Researcher: I want to start with the surface the binder covers. What does it look like?

Modeller: It is an acidic patch on a bacterial acylphosphatase, a small enzyme that hydrolyses acyl phosphates. Most of it is one face of a helix, where glutamates surround a leucine. A glutamate on a neighbouring strand, the end of a second helix and a tyrosine in a loop complete it. Every structure and every binding outcome we discuss is computed, and none has been measured in a laboratory.

Researcher: Here are the two chains; the binder is a nanobody, and both are numbered sequentially from the first residue shown.

Target, acylphosphatase: MKKCVHLHIQGLVQGVGFRYFVNKSARQHYLGGWVKNLPDGRVEVMAEGEELELQEFVSAMRKGSRFSTVQNVEVEWLPATNKFNHFQIID

Starting binder: QVQLVESGGALVQPGGSLRLSCAASGFTIKGKLVRWYRQAPGKEREWVAGMSQSGKYTSYEDSVKGRFTISRDDARNTVYLQMNSLKPEDTAVYYCNVRGRRNYWGQGTQVTVSS

This is the structural model for those sequences.
């Protein structure tokens, strides 16, 4: 079943290669969407794909990379839009 | 040659059990989403069960919850579906699916539940 998730990630997550980690994880799970840094220090993610792949992806986001500290991940589950065909880092 | 081969389909009485197997060759299932689908005569193929790459997350179609169990053995490159408390409505061709860059499908195995 195809779904979409909207994430807001708080912690030491900017300036530590975190968006690269997010992008790599999303591609590993065949997700479309994007990741960007927010001015308030959070990272925002939109990801779309198979629900079971998204569950693995969200679990990976909560763990974070070895260079980051993930304090909190806010998760909103949404219907699939079918408008993403790749995953990208945006500014 | 990439291949998925289902086996274990049979004719069983209502209330019976079956265990389906799906052996992969030419690629590995480790790290991939695995699923079972079924198609009854005159109906569209429908999703039945899925298991995430780590095995941590599973999901089932409502009508099979509590009766069917998906499992995987990555070392043997095989996916299983344990089907208990079978009903006539479970009669279908069962297909294994593994999601990688593309979807891999088996040819299916027939399950018939009838008195």
């Amino acid at each position: 079943m195809k779904k979409c998730v909207h994430l807001h990630i708080q912690g030491l997550v900017q300036g530590v290669g975190f968006r690269y980690f997010v992008n790599k994880s999303a591609r590993q799970h065949y997700l479309g969407g994007w990741v960007k840094n927010l001015p308030d220090g959070r990272v925002e993610v939109m990801a779309e794909g198979e629900e079971l792949e998204l569950q693995e992806f969200v679990s990976a986001m909560r763990k974070g990379s070895r260079f980051s500290t993930v304090q909190n991940v806010e998760v909103e589950w949404l219907p699939a839009t079918n408008k993403f065909n790749h995953f990208q880092i945006i500014d | 040659q990439v291949q998925l081969v289902e086996s274990g389909g049979a004719l069983v009485q209502p209330g019976g059990s079956l265990r389906l197997s799906c052996a992969a060759s030419g690629f590995t299932i480790k790290g991939k989403l695995v699923r079972w689908y079924r198609q009854a005569p005159g109906k569209e193929r429908e999703w039945v069960a899925g298991m995430s790459q780590s095995g941590k997350y599973t999901s089932y179609e409502d009508s099979v919850k509590g009766r069917f169990t998906i499992s995987r053995d990555d070392a043997r490159n095989t996916v299983y579906l344990q089907m208990n408390s079978l009903k006539p409505e479970d009669t279908a061709v069962y297909y294994c699916n593994v999601r990688g860059r593309r979807n891999y499908w088996g040819q299916g195995t027939q399950v018939t539940v009838s008195s």

Modeller: On the target, the helix supplies L52, E53, Q55, E56 and S59, the strand E50, the second helix Q28 and H29, and the loop Y30. In the starting binder, CDR1 places L33 against E50, L52 and E53, while R35 forms a salt bridge with E50. CDR2 covers the helix, with S52 and S54 hydrogen-bonding to E56 and Y57 resting on Q55 and E56. From CDR3, R99 reaches Y30.

Researcher: The first mutant is M51I/Y57F/T58I, all in CDR2. How does it compare with the starting design?

Modeller: It is more likely to bind, by the model, and becomes the parent. Binder residue Y57 lies against target Q55 and E56; F57 keeps both and adds S59. Residues 51 and 58 only graze L52, before and after. A greasier ring may suit the helix face, but the three mutations came together, so none can claim the gain.

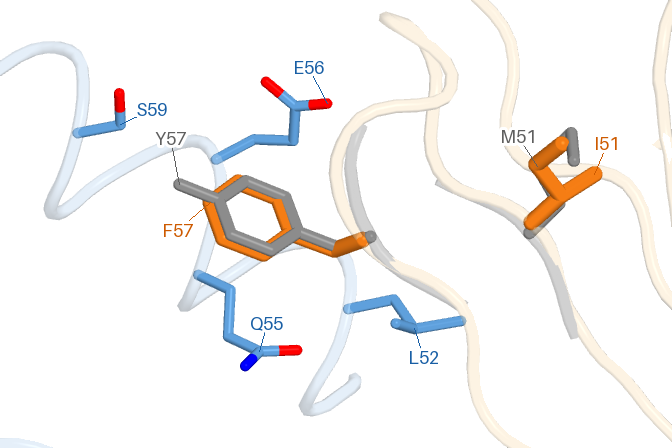
M51I and Y57F in the binder, with the old side chains gray, the new ones orange and target residues L52, Q55, E56 and S59 blue. The close-ups each come from a single predicted structure, whose polar contacts are dashed; the text goes by what most predictions agree on, which may be fewer bonds.

Researcher: Next is Q53R, also in CDR2.

Modeller: A predicted gain, and this time it belongs to one mutation. Q53 hydrogen-bonds to target H29 and E53 and touches E56. R53 forms a salt bridge with E53, hydrogen-bonds to the backbone of Q28 and lies against H29 and E56. Elsewhere, S52 picks up contact with L52, while R99 gives up a salt bridge with E53. The likely reason is charge: a positive side chain suits a glutamate-rich surface. Q53R joins the parent.

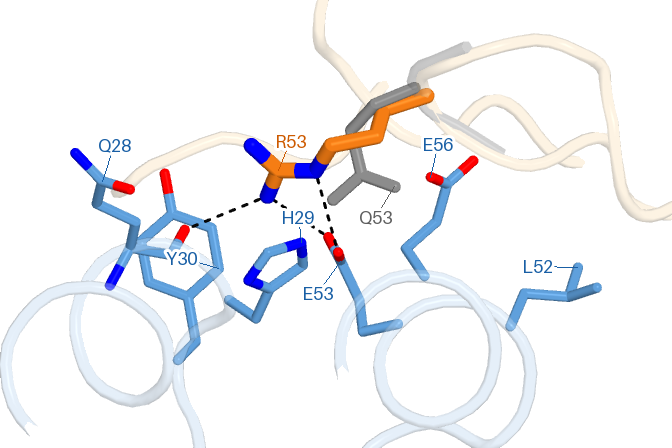
Q53R, shown with target residues Q28, H29, Y30, L52, E53 and E56.

Researcher: What about R53Y/S54G/F57V, three mutations along CDR2?

Modeller: This mutant comes out far behind in the prediction, so the parent stands. The model cannot place it reliably, which leaves no new contacts to read. What is at stake is clear from the parent: R53 has its salt bridge with E53, S54 hydrogen-bonds to E56 through both backbone and side chain, and F57 covers Q55, E56 and S59. The mutant removes a charge, a hydroxyl and an aromatic ring at once, which may be too much to lose, though we can't say which matters most.

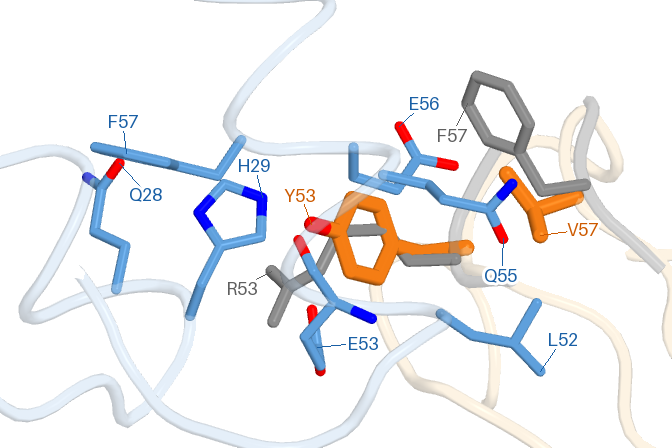
R53Y and F57V laid onto the parent's pose, near target residues Q28, H29, L52, E53, Q55 and E56.

Researcher: L33D/R53K/F57L touches CDR1 as well as CDR2.

Modeller: There is a large predicted loss here too, again without a dependable pose, and the parent is unchanged. In the parent, L33 sits against target E50, L52 and E53. Aspartate there would put a negative charge among glutamates, a plausible source of trouble. R53K keeps the positive charge and F57L keeps a greasy side chain, yet either could contribute, because nothing here separates the three.

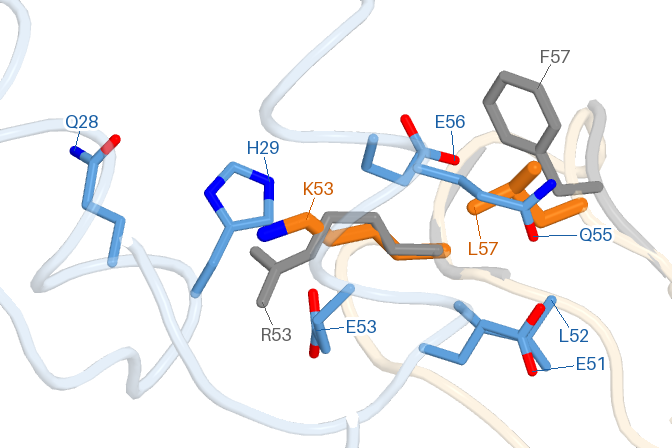
R53K and F57L laid onto the parent's pose, with target residues Q28, H29, E51, L52, E53, Q55 and E56.

Researcher: Now a single mutation at the far end of CDR2, S59R.

Modeller: The model sees almost no difference, so S59 stays in the parent. The serine rests on target L52. The arginine keeps that contact and adds a salt bridge with E51. On paper that looks like an improvement, but the prediction gives it no credit, and the contacts don't explain why.

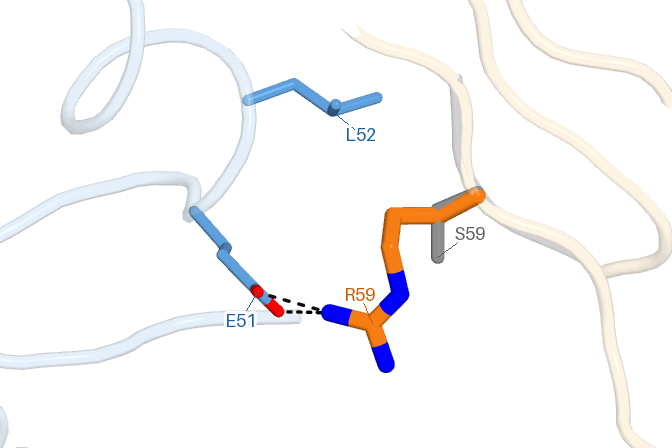
S59R beside target residues E51 and L52.

Researcher: If positive charge suits this surface, does F57R work?

Modeller: It is expected to be a much weaker binder, and F57 is kept. The whole pose changes. Instead of lying on Q55, E56 and S59, residue 57 now touches Y30 and hydrogen-bonds to the backbone of Y30 and N85, so the binder is no longer docked the same way. Presumably a long charged chain can't replace the flat, greasy ring that sits on the helix. Charge helps at 53, but that doesn't carry over to 57.

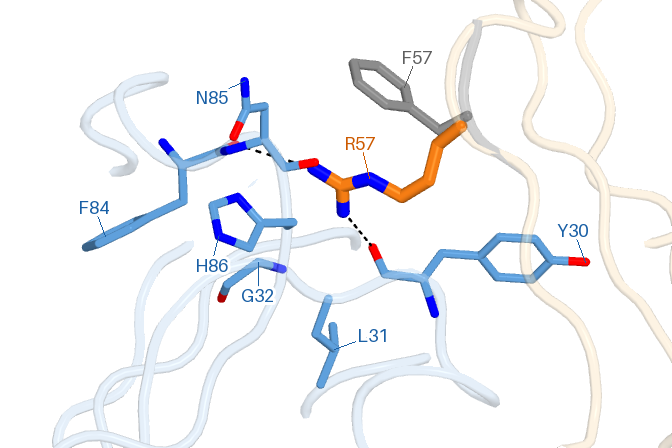
F57R in its own pose with the old binder laid onto it, near target residues Y30, L31, G32, F84, N85 and H86.

Researcher: K56R swaps one positive residue for another in CDR2.

Modeller: The two are about level in the prediction, and the parent keeps K56. The lysine only brushes target E56 and S59, while the arginine hydrogen-bonds to S59. Since both carry the same charge, a small effect is no surprise.

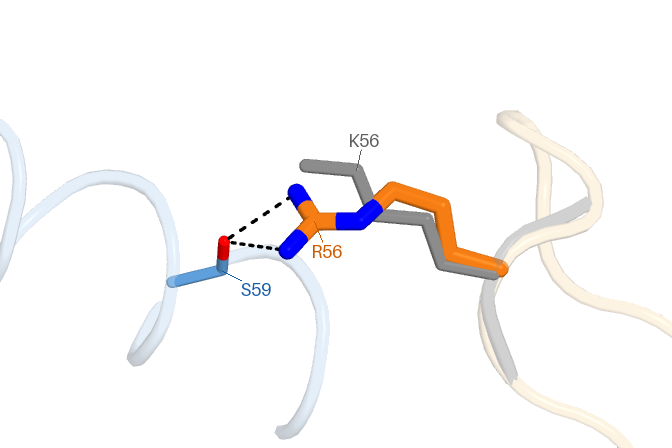
K56R with target residue S59.

Researcher: L33N/F57G/R99Q has one mutation in each CDR.

Modeller: By the model it is far less likely to bind, and the parent holds. No trustworthy pose emerges. The parent's L33 covers E50, L52 and E53, its F57 covers Q55, E56 and S59, and its R99 lies against Y30 and E50. Swapping leucine for a polar residue and phenylalanine for no side chain at all probably strips away much of the greasy contact, but the three effects can't be separated here.

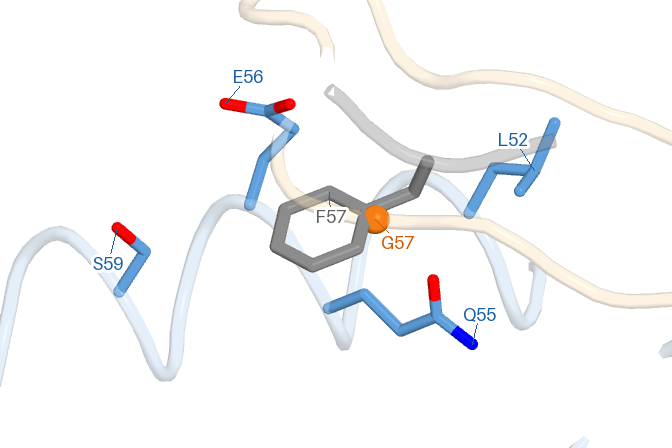
F57G, with target residues L52, Q55, E56 and S59.

Researcher: G50Y is a single mutation at the start of CDR2.

Modeller: A large predicted loss, from one mutation, so G50 remains. The glycine merely grazes target L52, so little contact was there to lose. With tyrosine the model finds no pose it can trust. My inference is size: a bulky ring may not fit where glycine sits.

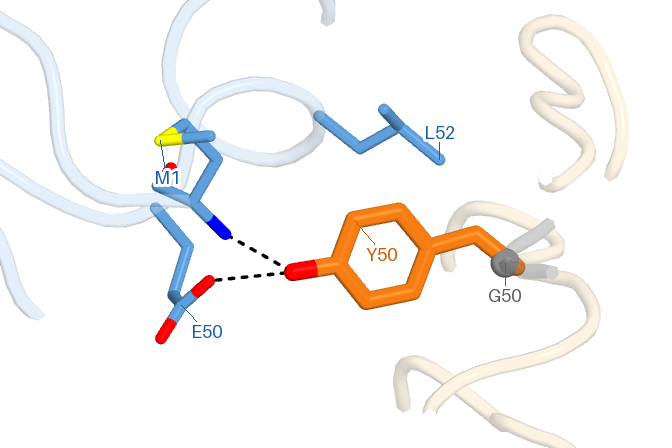
G50Y near target residues M1, E50 and L52.

Researcher: R35K/F57L/R99Y again spans all three CDRs.

Modeller: It comes out behind in the prediction, plainly though not drastically, and is not carried forward. K35 keeps the salt bridge with target E50. L57 still lies on Q55 and E56 but loses S59. Y99 holds Y30 and E50 and adds E53. R53 gains a hydrogen bond to H29, while S52 drops its contact with L52 and the backbone of R101 drops its hydrogen bond to Y30. With gains and losses mixed, the contacts can't tell us which mutation costs the most.

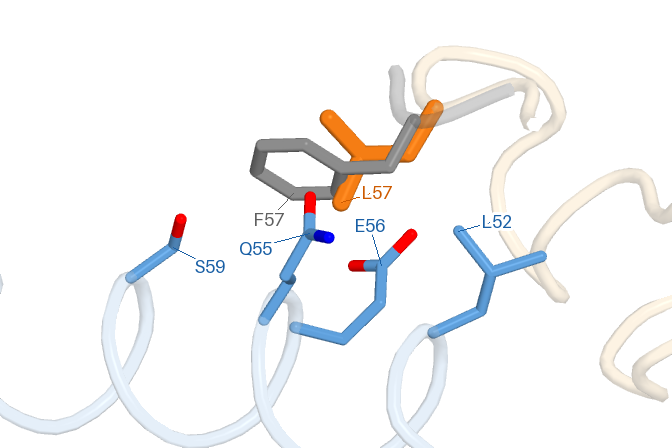
F57L, with target residues L52, Q55, E56 and S59.

Researcher: R99Q was part of an earlier mutant. What does it do alone?

Modeller: Very little: the prediction puts it roughly even with the parent, which keeps R99. The glutamine still touches target Y30 but lets go of E50. The arginine's charge therefore seems to matter little at this spot. It also suggests that the heavy loss of L33N/F57G/R99Q came mainly from the other two mutations, or from the combination.

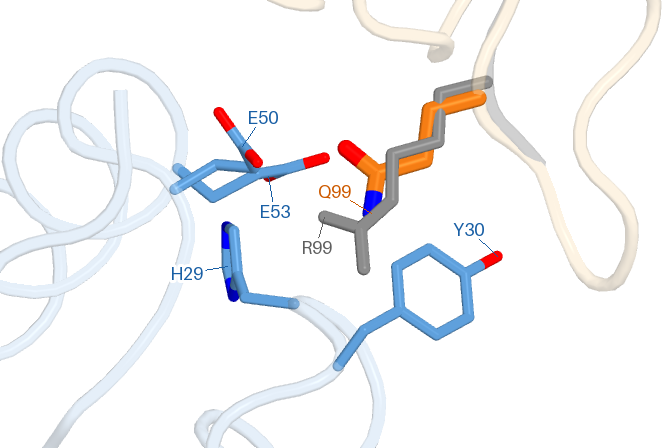
R99Q near target residues H29, Y30, E50 and E53.

Researcher: I51L/R53K/F57Q goes back to CDR2.

Modeller: This one is much less likely to bind, by the model, and the parent is retained. Once more there is no reliable pose. Residue 51 only skims L52 in the parent, whereas R53 and F57 carry substantial contacts, so those two are the likelier culprits. Glutamine at 57 is polar and has no ring, which may be part of it, but the mutations aren't isolated.

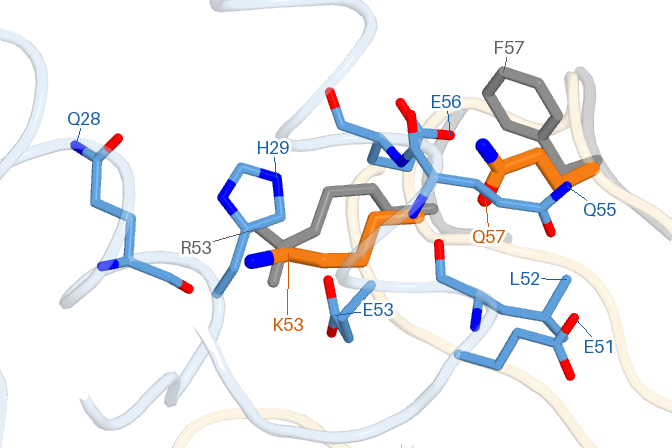
R53K and F57Q laid onto the parent's pose, with target residues Q28, H29, E51, L52, E53, Q55 and E56.

Researcher: G100L is a single mutation in CDR3.

Modeller: A predicted loss, so G100 stays. The glycine just brushes target Y30. The leucine's backbone hydrogen-bonds to Y30, but the one from the backbone of R101 disappears. One bond replaces another, so the count doesn't explain the loss. Perhaps the larger side chain disturbs the loop.

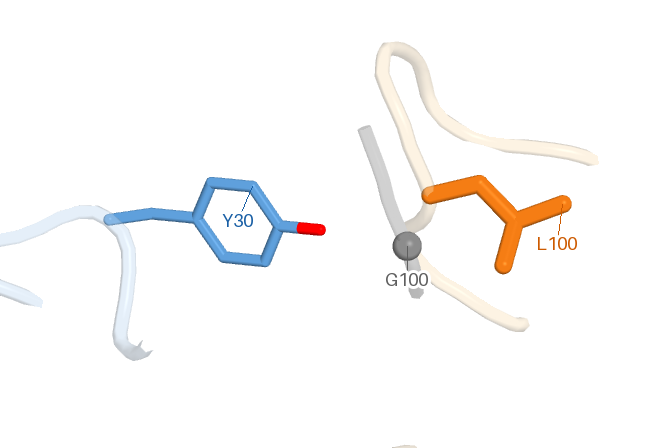
G100L beside target residue Y30.

Researcher: F57Y puts back the tyrosine from the starting design.

Modeller: The model calls it a near tie, and the parent keeps F57. Y57 still lies on target Q55 and E56 but no longer reaches S59. Both side chains are aromatic and similar in size, which probably explains the small effect. It also hints that Y57F was not the main source of the gain in the first mutant, although the surrounding sequence has changed since.

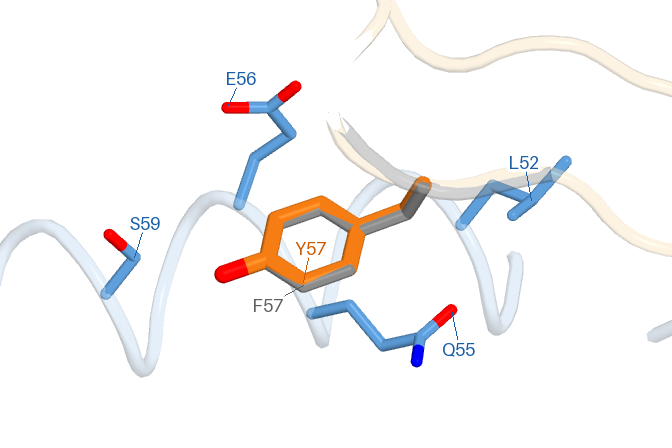
F57Y with target residues L52, Q55, E56 and S59.

Researcher: I58N/S59N/R99N places asparagine at two positions in CDR2 and one in CDR3.

Modeller: It is expected to be a weaker binder, and the parent is unchanged. N58 still only grazes target L52, and N59 still rests on it. The visible difference is at 99, where the arginine's contacts with Y30 and E50 vanish and the asparagine finds no lasting partner. A short side chain may simply not reach, though the other two mutations can't be cleared.

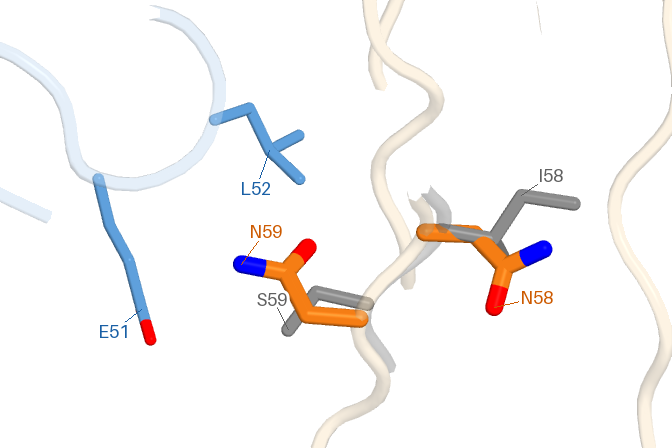
I58N and S59N near target residues E51 and L52.

Researcher: G50F/R99F/G100V adds bulk in CDR2 and CDR3.

Modeller: The prediction puts it far behind, with no pose worth reading, so none of it is kept. G50 and G100 make only glancing contact in the parent, with L52 and Y30, while R99 covers Y30 and E50. G50Y already failed badly in the model on its own, so another large ring at 50 is a natural suspect. That leaves R99F without a fair test.

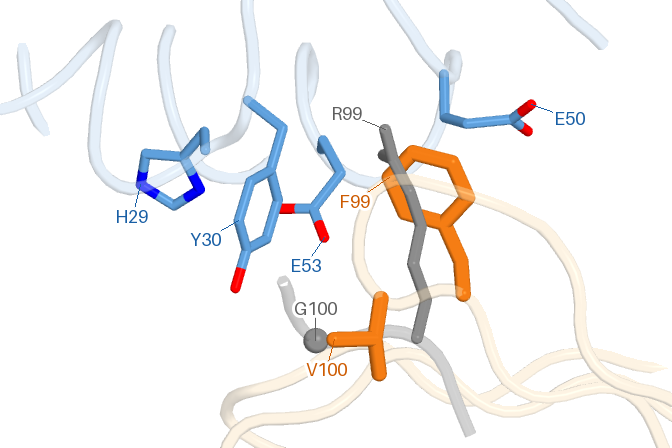
R99F and G100V near target residues H29, Y30, E50 and E53.

Researcher: And R99Y without the mutations that accompanied it before?

Modeller: Here the model predicts a gain, and R99Y enters the parent. The arginine touches target Y30 and E50; the tyrosine keeps both and adds E53. An aromatic side chain probably suits Y30 well. The result also suggests that R35K, F57L or the pair held back the earlier triple mutant.

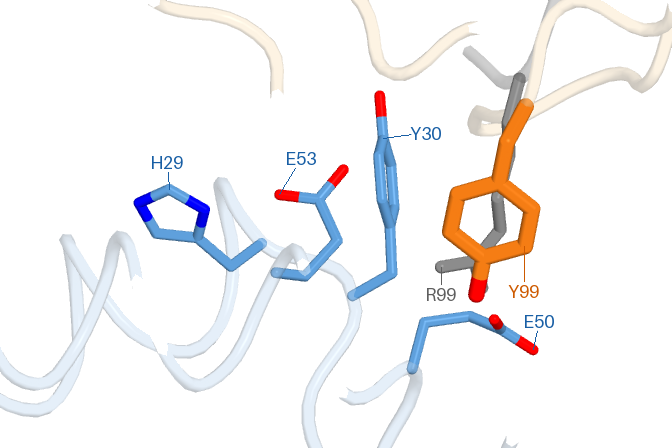
R99Y with target residues H29, Y30, E50 and E53.

Researcher: R101V is two residues further along CDR3.

Modeller: Neither better nor worse to any real degree in the prediction, so R101 stays. The arginine barely meets target Y30, while the valine rests against it. That extra contact earns no predicted advantage, and the contacts don't show why.

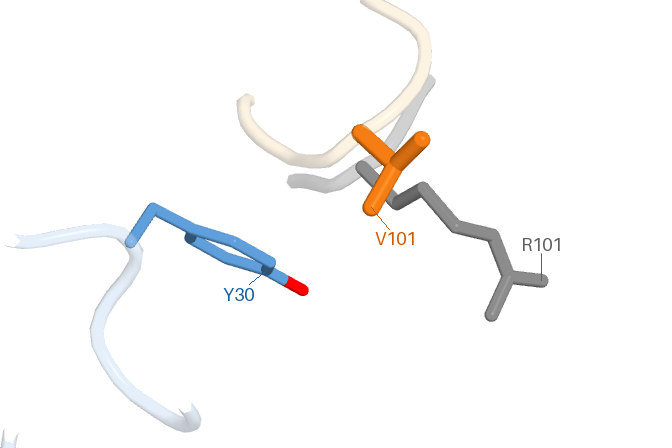
R101V beside target residue Y30.

Researcher: So which design is best overall?

Modeller: The parent carrying M51I, Q53R, Y57F, T58I and R99Y. Compared with the starting design, it shows a large predicted gain, and the model is confident of its interface.

Final binder: QVQLVESGGALVQPGGSLRLSCAASGFTIKGKLVRWYRQAPGKEREWVAGISRSGKFISYEDSVKGRFTISRDDARNTVYLQMNSLKPEDTAVYYCNVYGRRNYWGQGTQVTVSS

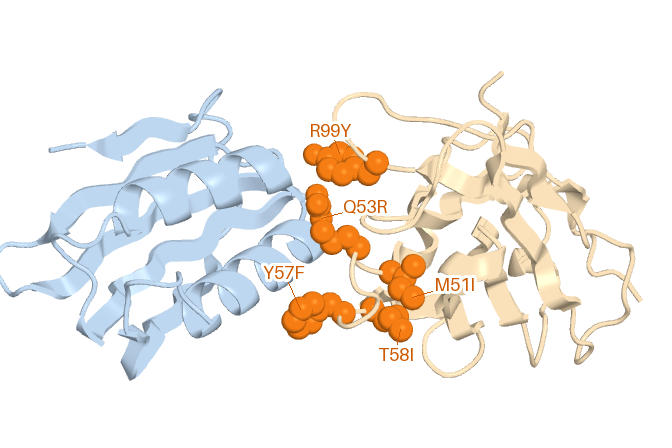
The whole final complex, with the target pale blue, the binder pale orange and the side chains that differ from the start as orange spheres.

Researcher: What does this target want from a binder, then?

Modeller: The predictions favor positive charge where it meets the glutamates. The clearest case is 53, where arginine pairs with target E53 and beats glutamine on its own. Lysine there appeared only in mutants that fared badly for possibly other reasons, so it remains unsettled. R35 pairs with E50, and lysine can keep that bridge, but its effect was never isolated. At 56, lysine and arginine do equally well.

Position 57 needs an aromatic ring on the helix face. Phenylalanine and tyrosine are nearly equal, while arginine alone brings a large predicted loss and a different pose. Leucine, valine, glycine and glutamine all sat in losing mutants, always with company. L33 fills the greasy spot around L52; aspartate and asparagine there also appeared only in combinations that did badly, so keeping leucine is the cautious choice.

At 99, tyrosine is favored for covering Y30, E50 and E53. Glutamine merely matches arginine, and asparagine and phenylalanine were not tested alone. S52 and S54 hydrogen-bond to E56 and are worth keeping, although S52 was never varied and S54 changed only within a group.

What to avoid is bulk at G50, where tyrosine alone is heavily penalised, and, less severely, leucine at G100. Nor should extra contacts be trusted by themselves: S59R gains a salt bridge and R101V a new contact, yet neither is predicted to help.